User: The target is a TonB C-terminal domain-containing protein from Burkholderiales.

Target sequence: MKKLLLATAILVSSFSAFASEVAPAVDKQTCEKPVYPKSALMNEETGTVVLSVLIGPDGAVVDSKVEKSSGSKALDKATQKIYSSCKFKPGAKDGKPQQAWTKLEYVWSLS

Starting nanobody, numbered sequentially: QVQLVESGGGLVQPGRSLRLSCAASGYTDDFILMAWYRQAPGKQRELVASIFIRGRTRYADSVKGRFTISRDNGKNTVYLQMNSLKPEDTAVYYCNVDVNEYWGQGTQVTVSS

The predicted pose of the binder on its target:
């Protein structure tokens, strides 16, 4: 009597059906050239600005807010002006463009 | 548009001096901060010295006591007096104004041992 043990390999394809979300992305080459504000230079003000920028499904800047101030209102405002001038690739959910926030960081340094 | 033209570079022996100049043209506004940077082959560009419109200066530790930055506000011109030159000072020297992205062609300084 031949006993054939067929091991049935169950192919468990655990396809995790996560929604694909892509955050908006800046095209830095499209941004206005950064200009150090004269008042900030005079006062030797430096620092890091963190913005949240709301990007529409067409890649347009809809809104922005300062998440982390540099400690200088002039530097914070200049950072918002720079990123409002940029073109963005819009965010997407499952390949469809959507309005979404993205975070951006800018460092103002004298060195 | 702002145009930056560096001059005064050359080949010199160790211990000698050079004076660099940079004329900024294209606009009438005074620059608040004028600076010299340098870049040696295979290295990142570094600040050498800077001078504010009212004369406050900063120097890299490697050049303190040997280099002197000065400016002529009437001419929008910045100078770098480089004394006691060492082989380690060999680089292309660039001027910069108001922490802008403008970089001239630079001027080569070579200190041959």
């Amino acid at each position: 009597m031949k006993k054939l043990l067929l091991a049935t390999a169950i192919l468990v394809s655990s396809f995790s059906a996560f929604a694909s979300e892509v955050a908006p992305a800046v095209d830095k080459q499209t941004c206005e050239k950064p200009v150090y504000p004269k008042s900030a230079l005079m006062n030797e003000e430096t620092g890091t600005v963190v913005l949240s920028v709301l990007i529409g499904p067409d890649g347009a800047v809809v809104d922005s807010k300062v998440e982390k101030s540099s400690g200088s209102k002039a530097l914070d405002k200049a950072t918002q002006k720079i990123y409002s001038s940029c073109k963005f690739k819009p965010g997407a959910k499952d390949g469809k463009p959507q309005q979404a926030w993205t975070k951006l960081e800018y460092v103002w340094s004298l060195s | 548009q702002v145009q930056l033209v560096e001059s005064g570079g050359g080949l010199v022996q160790p211990g000698r001096s050079l004076r660099l100049s940079c004329a900024a043209s294209g606009y009438t506004d005074d620059f608040i901060l004028m600076a010299w940077y340098r870049q040696a082959p295979g290295k990142q560009r570094e600040l050498v010295a800077s001078i504010f419109i009212r004369g406050r200066t900063r120097y890299a530790d490697s050049v303190k006591g040997r280099f002197t930055i000065s400016r002529d506000n009437g001419k929008n011109t910045v100078y770098l007096q480089m004394n006691s030159l060492k082989p380690e000072d060999t680089a292309v020297y660039y001027c910069n104004v108001d922490v802008n992205e403008y970089w001239g062609q630079g001027t080569q300084v070579t200190v041959s041992s």

Advisor: None of these binders has been made or assayed, so every structure and outcome is a prediction.

User: What happens with isoleucine in place of both Leu33 and Arg54 in the nanobody?

Advisor: The mutant underperforms the starting design by far in silico. Leu33, in CDR1, rests against the target's Leu41, while Arg54, in CDR2, has no lasting contact. The mutant cannot be placed reliably, so the start remains the reference. Isoleucine branches nearer the backbone and may fit Leu41 poorly, but either substitution could be responsible.

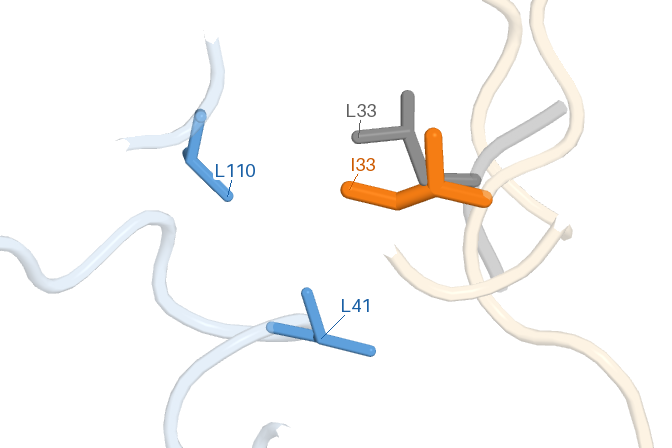
Isoleucine in place of Leu33 near target Leu41 and Leu110, with the old side chain gray, the new one orange and target residues blue. In every panel, a dashed line is a polar contact in that particular model; the text goes by what most predictions agree on, which may be fewer bonds.

User: How about serine in place of Thr28 and tyrosine in place of Ile32, both in CDR1?

Advisor: That is a predicted loss. Position 28 stays off the target either way. Ile32 lies against Lys38, Leu41 and Met42 on a target helix, and tyrosine no longer reaches Leu41. A flat ring may suit this patch less well than a compact aliphatic group.

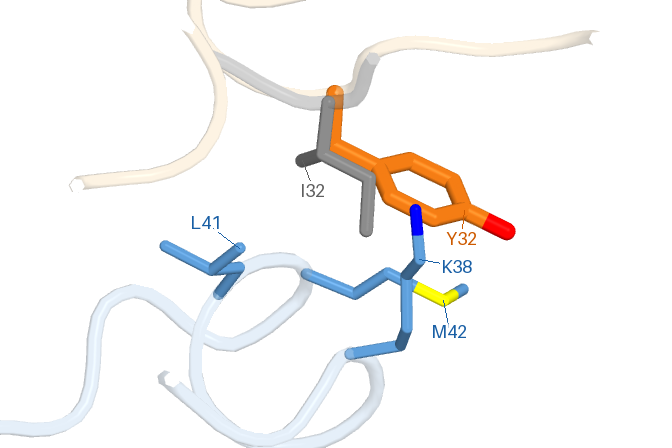
Tyrosine in place of Ile32, with target Lys38, Leu41 and Met42.

User: And glycine in place of Asp30, with valine in place of Asn100?

Advisor: This outperforms the reference in silico and replaces it. Position 30, in CDR1, only grazes the target's Lys38 before and after. In CDR3, valine gives up asparagine's faint touch on target Pro34. These contacts don't explain the gain.

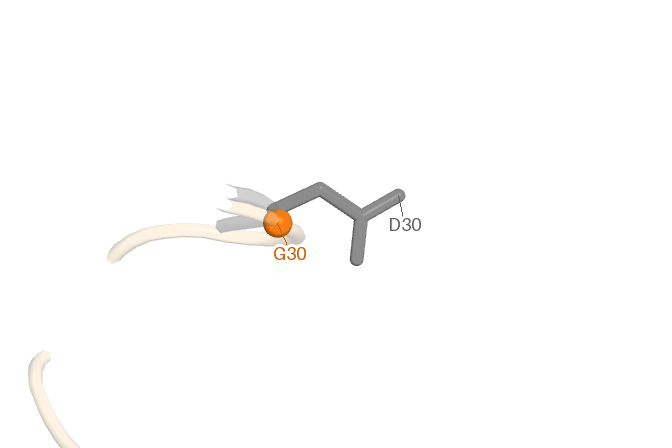
Glycine in place of Asp30, with no target residue near enough to draw.

User: What about tyrosine in place of Ile32 and asparagine in place of Asp98?

Advisor: The pair underperforms in silico. Tyr32 forms a hydrogen bond to the target's Lys38 but again loses Leu41. Asn98, in CDR3, leans on Leu41 as aspartate does, yet lacks the charge that pairs with Lys38 in the starting model. Either change could outweigh the new bond.

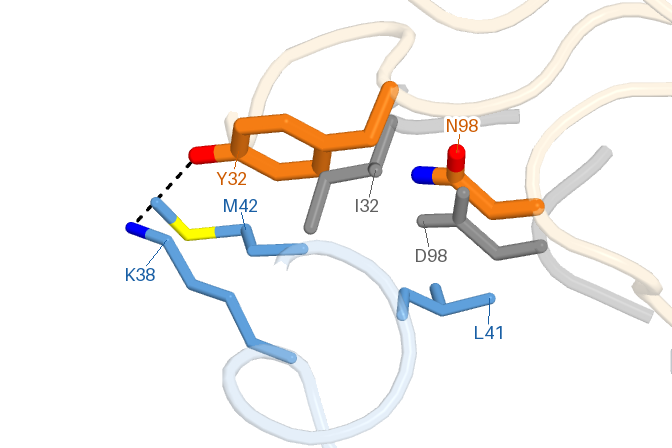
Tyrosine in place of Ile32 and asparagine in place of Asp98, with target Lys38, Leu41 and Met42.

User: Leucine in place of Phe52 and serine in place of Asp98?

Advisor: A large predicted loss follows. In the reference, Phe52 of CDR2 sits against the target's Glu44 and Asp98 against Leu41. Both replacements are smaller, and serine also removes a charge. With no dependable model of the complex, the cause is unresolved.

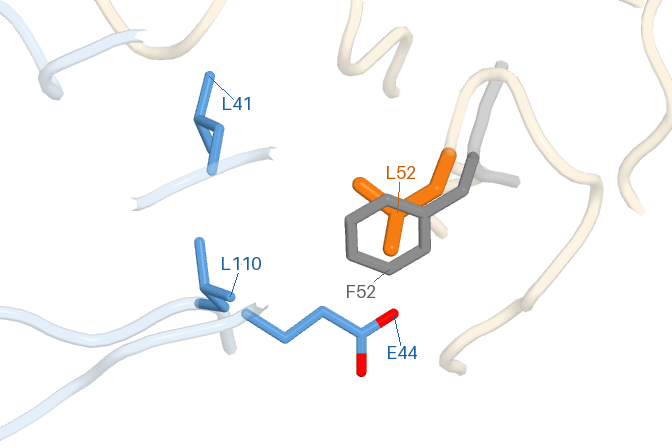
Leucine in place of Phe52, with target Leu41, Glu44 and Leu110.

User: What does proline in place of Ile32 do, alongside alanine in place of Glu101?

Advisor: It underperforms badly in silico, with no convincing binding mode. Proline may distort CDR1 where isoleucine meets the target helix. Alanine shortens a CDR3 side chain that lies along target Lys33 and Pro34, so both could contribute.

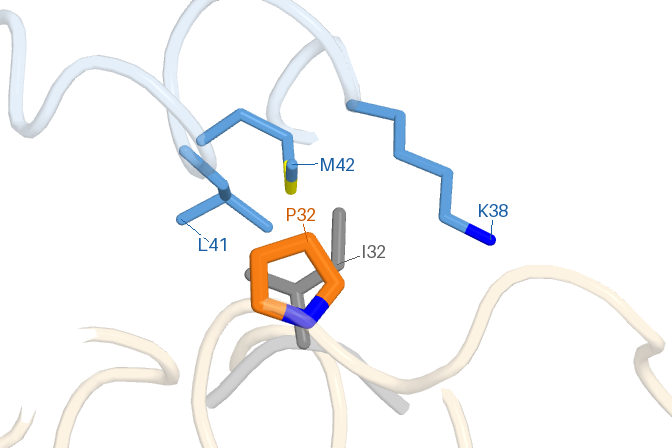
Proline in place of Ile32, with target Lys38, Leu41 and Met42.

User: Suppose we put arginine in place of Phe52 and isoleucine in place of Glu101.

Advisor: The predicted loss is large. Arginine might seem a natural partner for the target's Glu44, but no trustworthy pose emerges. Perhaps that spot needs a nonpolar surface like phenylalanine's, though isoleucine also alters the side chain facing target Lys33 and Pro34.

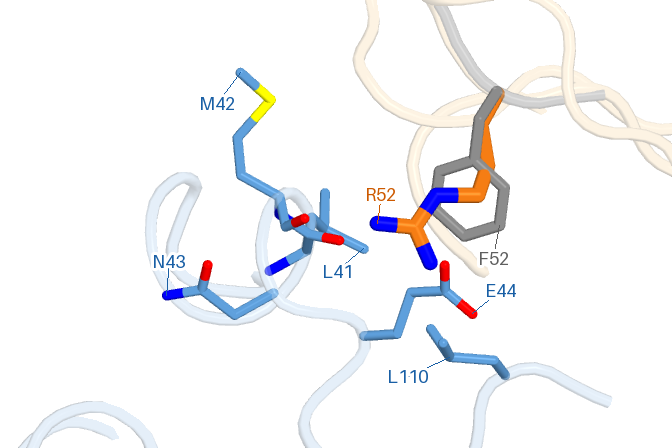
Arginine in place of Phe52, laid onto the earlier design's pose, with target Leu41, Met42, Asn43, Glu44 and Leu110.

User: And aspartate in place of Thr28, with tryptophan in place of Arg58?

Advisor: This mutant underperforms in silico. Position 28 still has no stable contact. Arg58, in CDR2, forms a salt bridge with the target's Glu44, whereas tryptophan meets target Val62 and Gln99 in a different binding orientation. That suggests the bridge helps position the nanobody.

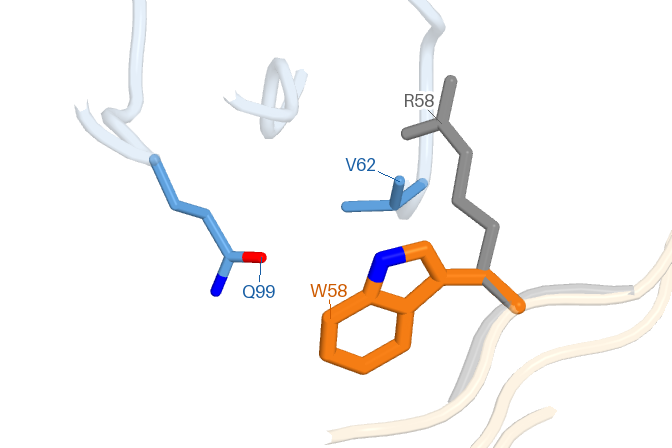
Tryptophan in place of Arg58, with the old binder laid onto the new pose beside target Val62 and Gln99.

User: How does leucine in place of Phe52 fare with lysine in place of Arg58?

Advisor: It gives a predicted gain and becomes the reference. Leucine keeps the contact with target Glu44, lysine keeps the salt bridge, and the binder's Ile53 now settles against target Met42. The smaller pair may let CDR2 sit more snugly. Since leucine is acceptable here, Ser98 looks the likelier cause of the earlier loss involving Leu52.

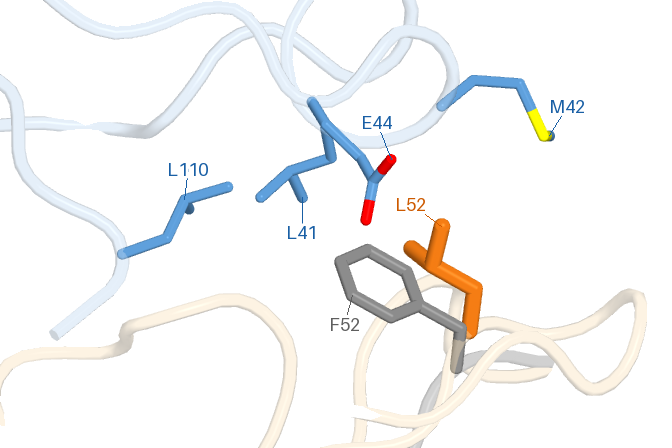
Leucine in place of Phe52, with target Leu41, Met42, Glu44 and Leu110.

User: What about tyrosine in place of both Ile32 and Asp98?

Advisor: That brings a steep predicted loss, and the model cannot settle on a complex. Both original residues touch the target's Leu41, so two bulky rings may crowd the helix.

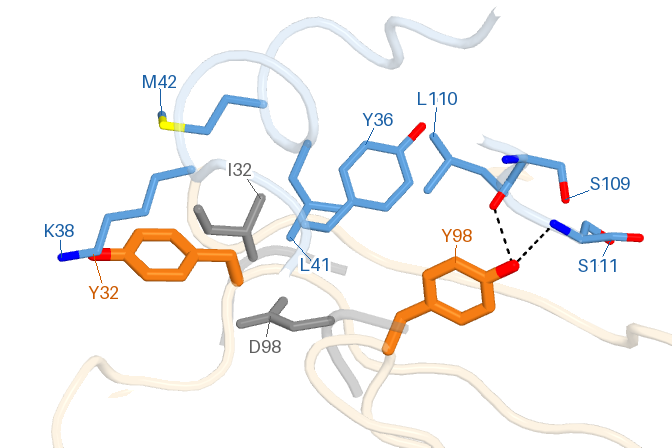
Tyrosine in place of Asp98 and Ile32, with target residues including Tyr36, Lys38, Leu41, Met42 and Leu110.

User: Methionine in place of Leu52 and isoleucine in place of Glu101?

Advisor: The result is about level in silico, so the reference stays. Methionine keeps target Glu44 and adds Met42, while isoleucine keeps target Pro34 and adds Lys33. The extra contact brings no evident benefit. Ile101 being tolerated does point toward Arg52 as the problem in their shared mutant.

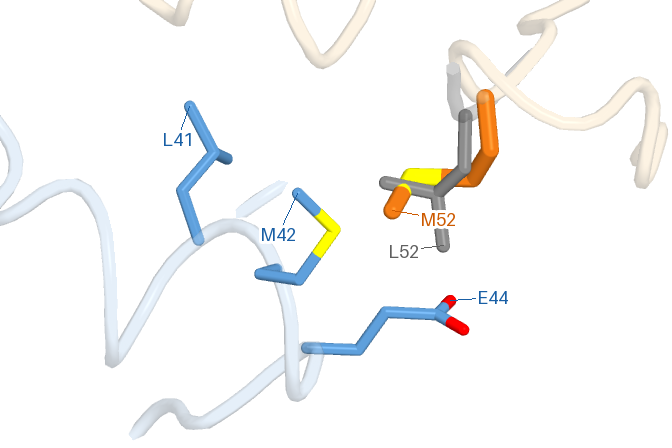
Methionine in place of Leu52, with target Leu41, Met42 and Glu44.

User: And tyrosine in place of Leu33, with methionine in place of Leu52?

Advisor: There is essentially no predicted change, and neither is kept. Tyr33 retains target Leu41 and reaches Leu110, also hydrogen bonding to its backbone. Met52 stays on target Glu44, and the binder's Tyr102 picks up target Lys33. Position 33 seems to have room for a ring, but the contacts don't explain why nothing improves.

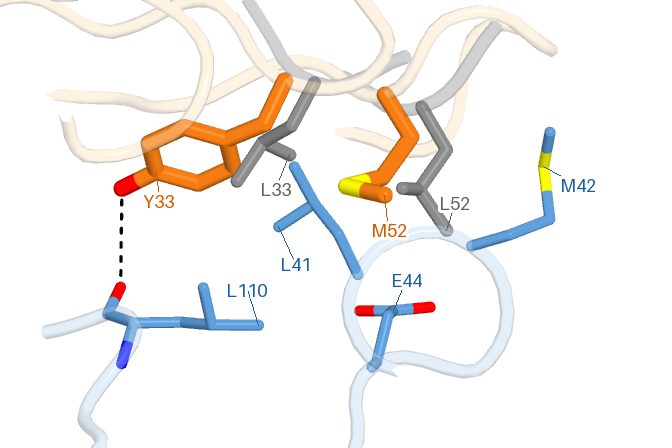
Tyrosine in place of Leu33 and methionine in place of Leu52, with target Leu41, Met42, Glu44 and Leu110.

User: What happens with glycine in place of Lys58 and asparagine in place of Asp98?

Advisor: The mutant falls far behind in silico and has no reliable placement. Glycine cannot bridge to the target's Glu44, and asparagine neutralizes the residue resting on target Leu41, near Lys38. Losing both charges may leave too little to orient the binder.

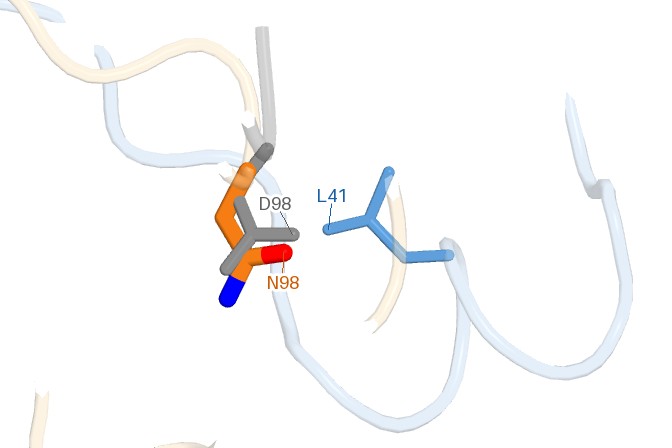
Asparagine in place of Asp98, with target Leu41.

User: How about tryptophan in place of Leu33 and tyrosine in place of Glu101?

Advisor: This outperforms the reference in silico and takes over. Trp33 spans target Leu41 and Leu110, where leucine meets only Leu41. Tyr101 lies against target Lys33 instead of Pro34. The binder's framework Tyr37 now hydrogen bonds to the Leu110 backbone and takes over contact with target Ser111 from the binder's Leu47, while Lys58 also packs against target Glu44. A broad ring joining two leucines plausibly helps, though neither substitution is isolated.

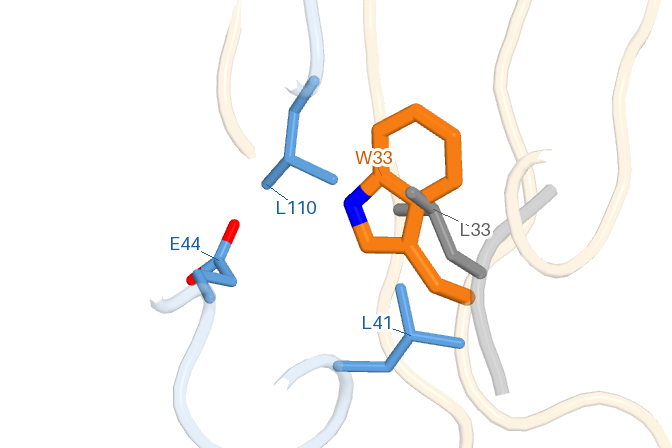
Tryptophan in place of Leu33, with target Leu41, Glu44 and Leu110.

User: And aspartate in place of Gly30, with tyrosine in place of Ile32?

Advisor: It registers a predicted loss. Aspartate just brushes the target's Lys38, which glycine does not hold, and Tyr32 again keeps Lys38 and Met42 but misses Leu41. Every Tyr32 mutant so far underperforms, which implicates the ring, although restoring Asp30 may also cost something.

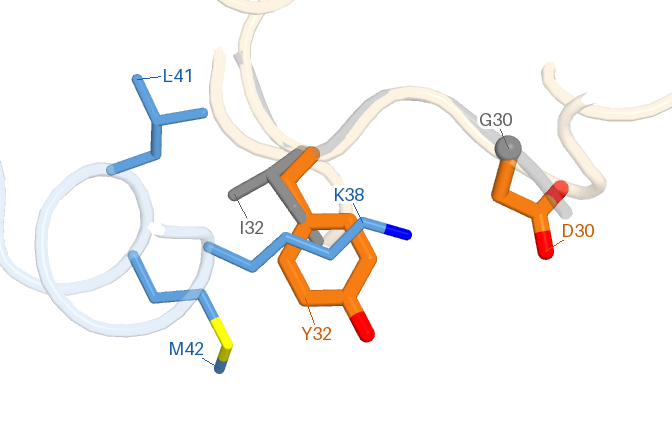
Tyrosine in place of Ile32 and aspartate in place of Gly30, with target Lys38, Leu41 and Met42.

User: What about tyrosine in place of Trp33 and glutamate in place of Tyr101?

Advisor: The mutant underperforms in silico. Tyr33 touches target Leu41 and Leu110 and bonds to the latter's backbone, while Glu101 shifts from target Lys33 to Pro34. The binder's Tyr37 loses its hydrogen bond and yields target Ser111 to Leu47, and Lys58 loses its packing on target Glu44. The wider contacts therefore seem to depend on Trp33, Tyr101 or both.

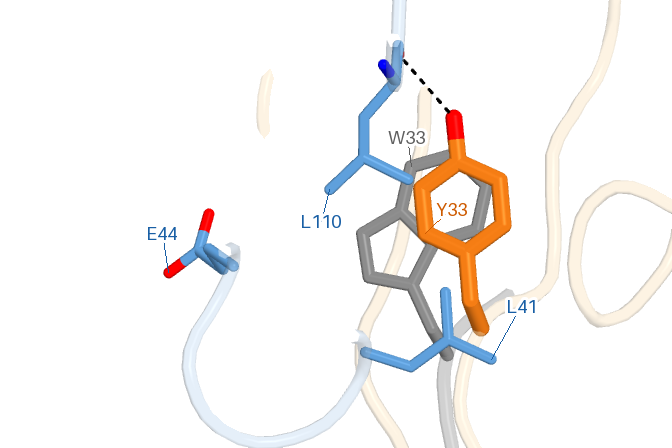
Tyrosine in place of Trp33, with target Leu41, Glu44 and Leu110.

User: Which design comes out best overall?

Advisor: The one carrying Gly30, Trp33, Leu52, Lys58, Val100 and Tyr101. It far outperforms the start in silico, with a moderately confident modelled interface.

Its sequence: QVQLVESGGGLVQPGRSLRLSCAASGYTDGFIWMAWYRQAPGKQRELVASILIRGRTKYADSVKGRFTISRDNGKNTVYLQMNSLKPEDTAVYYCNVDVVYYWGQGTQVTVSS

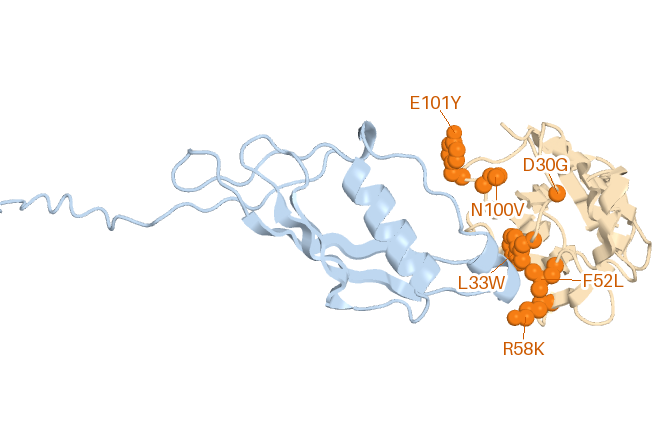
The whole final complex, with the target pale blue, the binder pale orange and side chains that differ from the start as orange spheres.

User: So what does this target want from a binder?

Advisor: The predictions favor nonpolar cover for the target's helical Lys38, Leu41 and Met42. On the binder, that means compact Ile32 across that patch, Ile53 on Met42, and a broad ring, Trp33, linking Leu41 to Leu110. Framework Tyr37 adds a hydrogen bond to the Leu110 backbone.

They also favor complementary charges: binder Asp98 for target Lys38, and a positive residue at 58 for target Glu44, with leucine or methionine alongside at 52. In CDR3, Val99 meets target Tyr36 and Tyr101 meets target Lys33. Gly30 and Val100 accompany a predicted gain without a clear interface role.

The predictions disfavor mutants with tyrosine or proline at 32, isoleucine at 33, arginine at 52, or no charge at 58 or 98. Each of those comes paired with another substitution, so individual blame is an inference. Extra contacts or hydrogen bonds alone do not guarantee a predicted gain.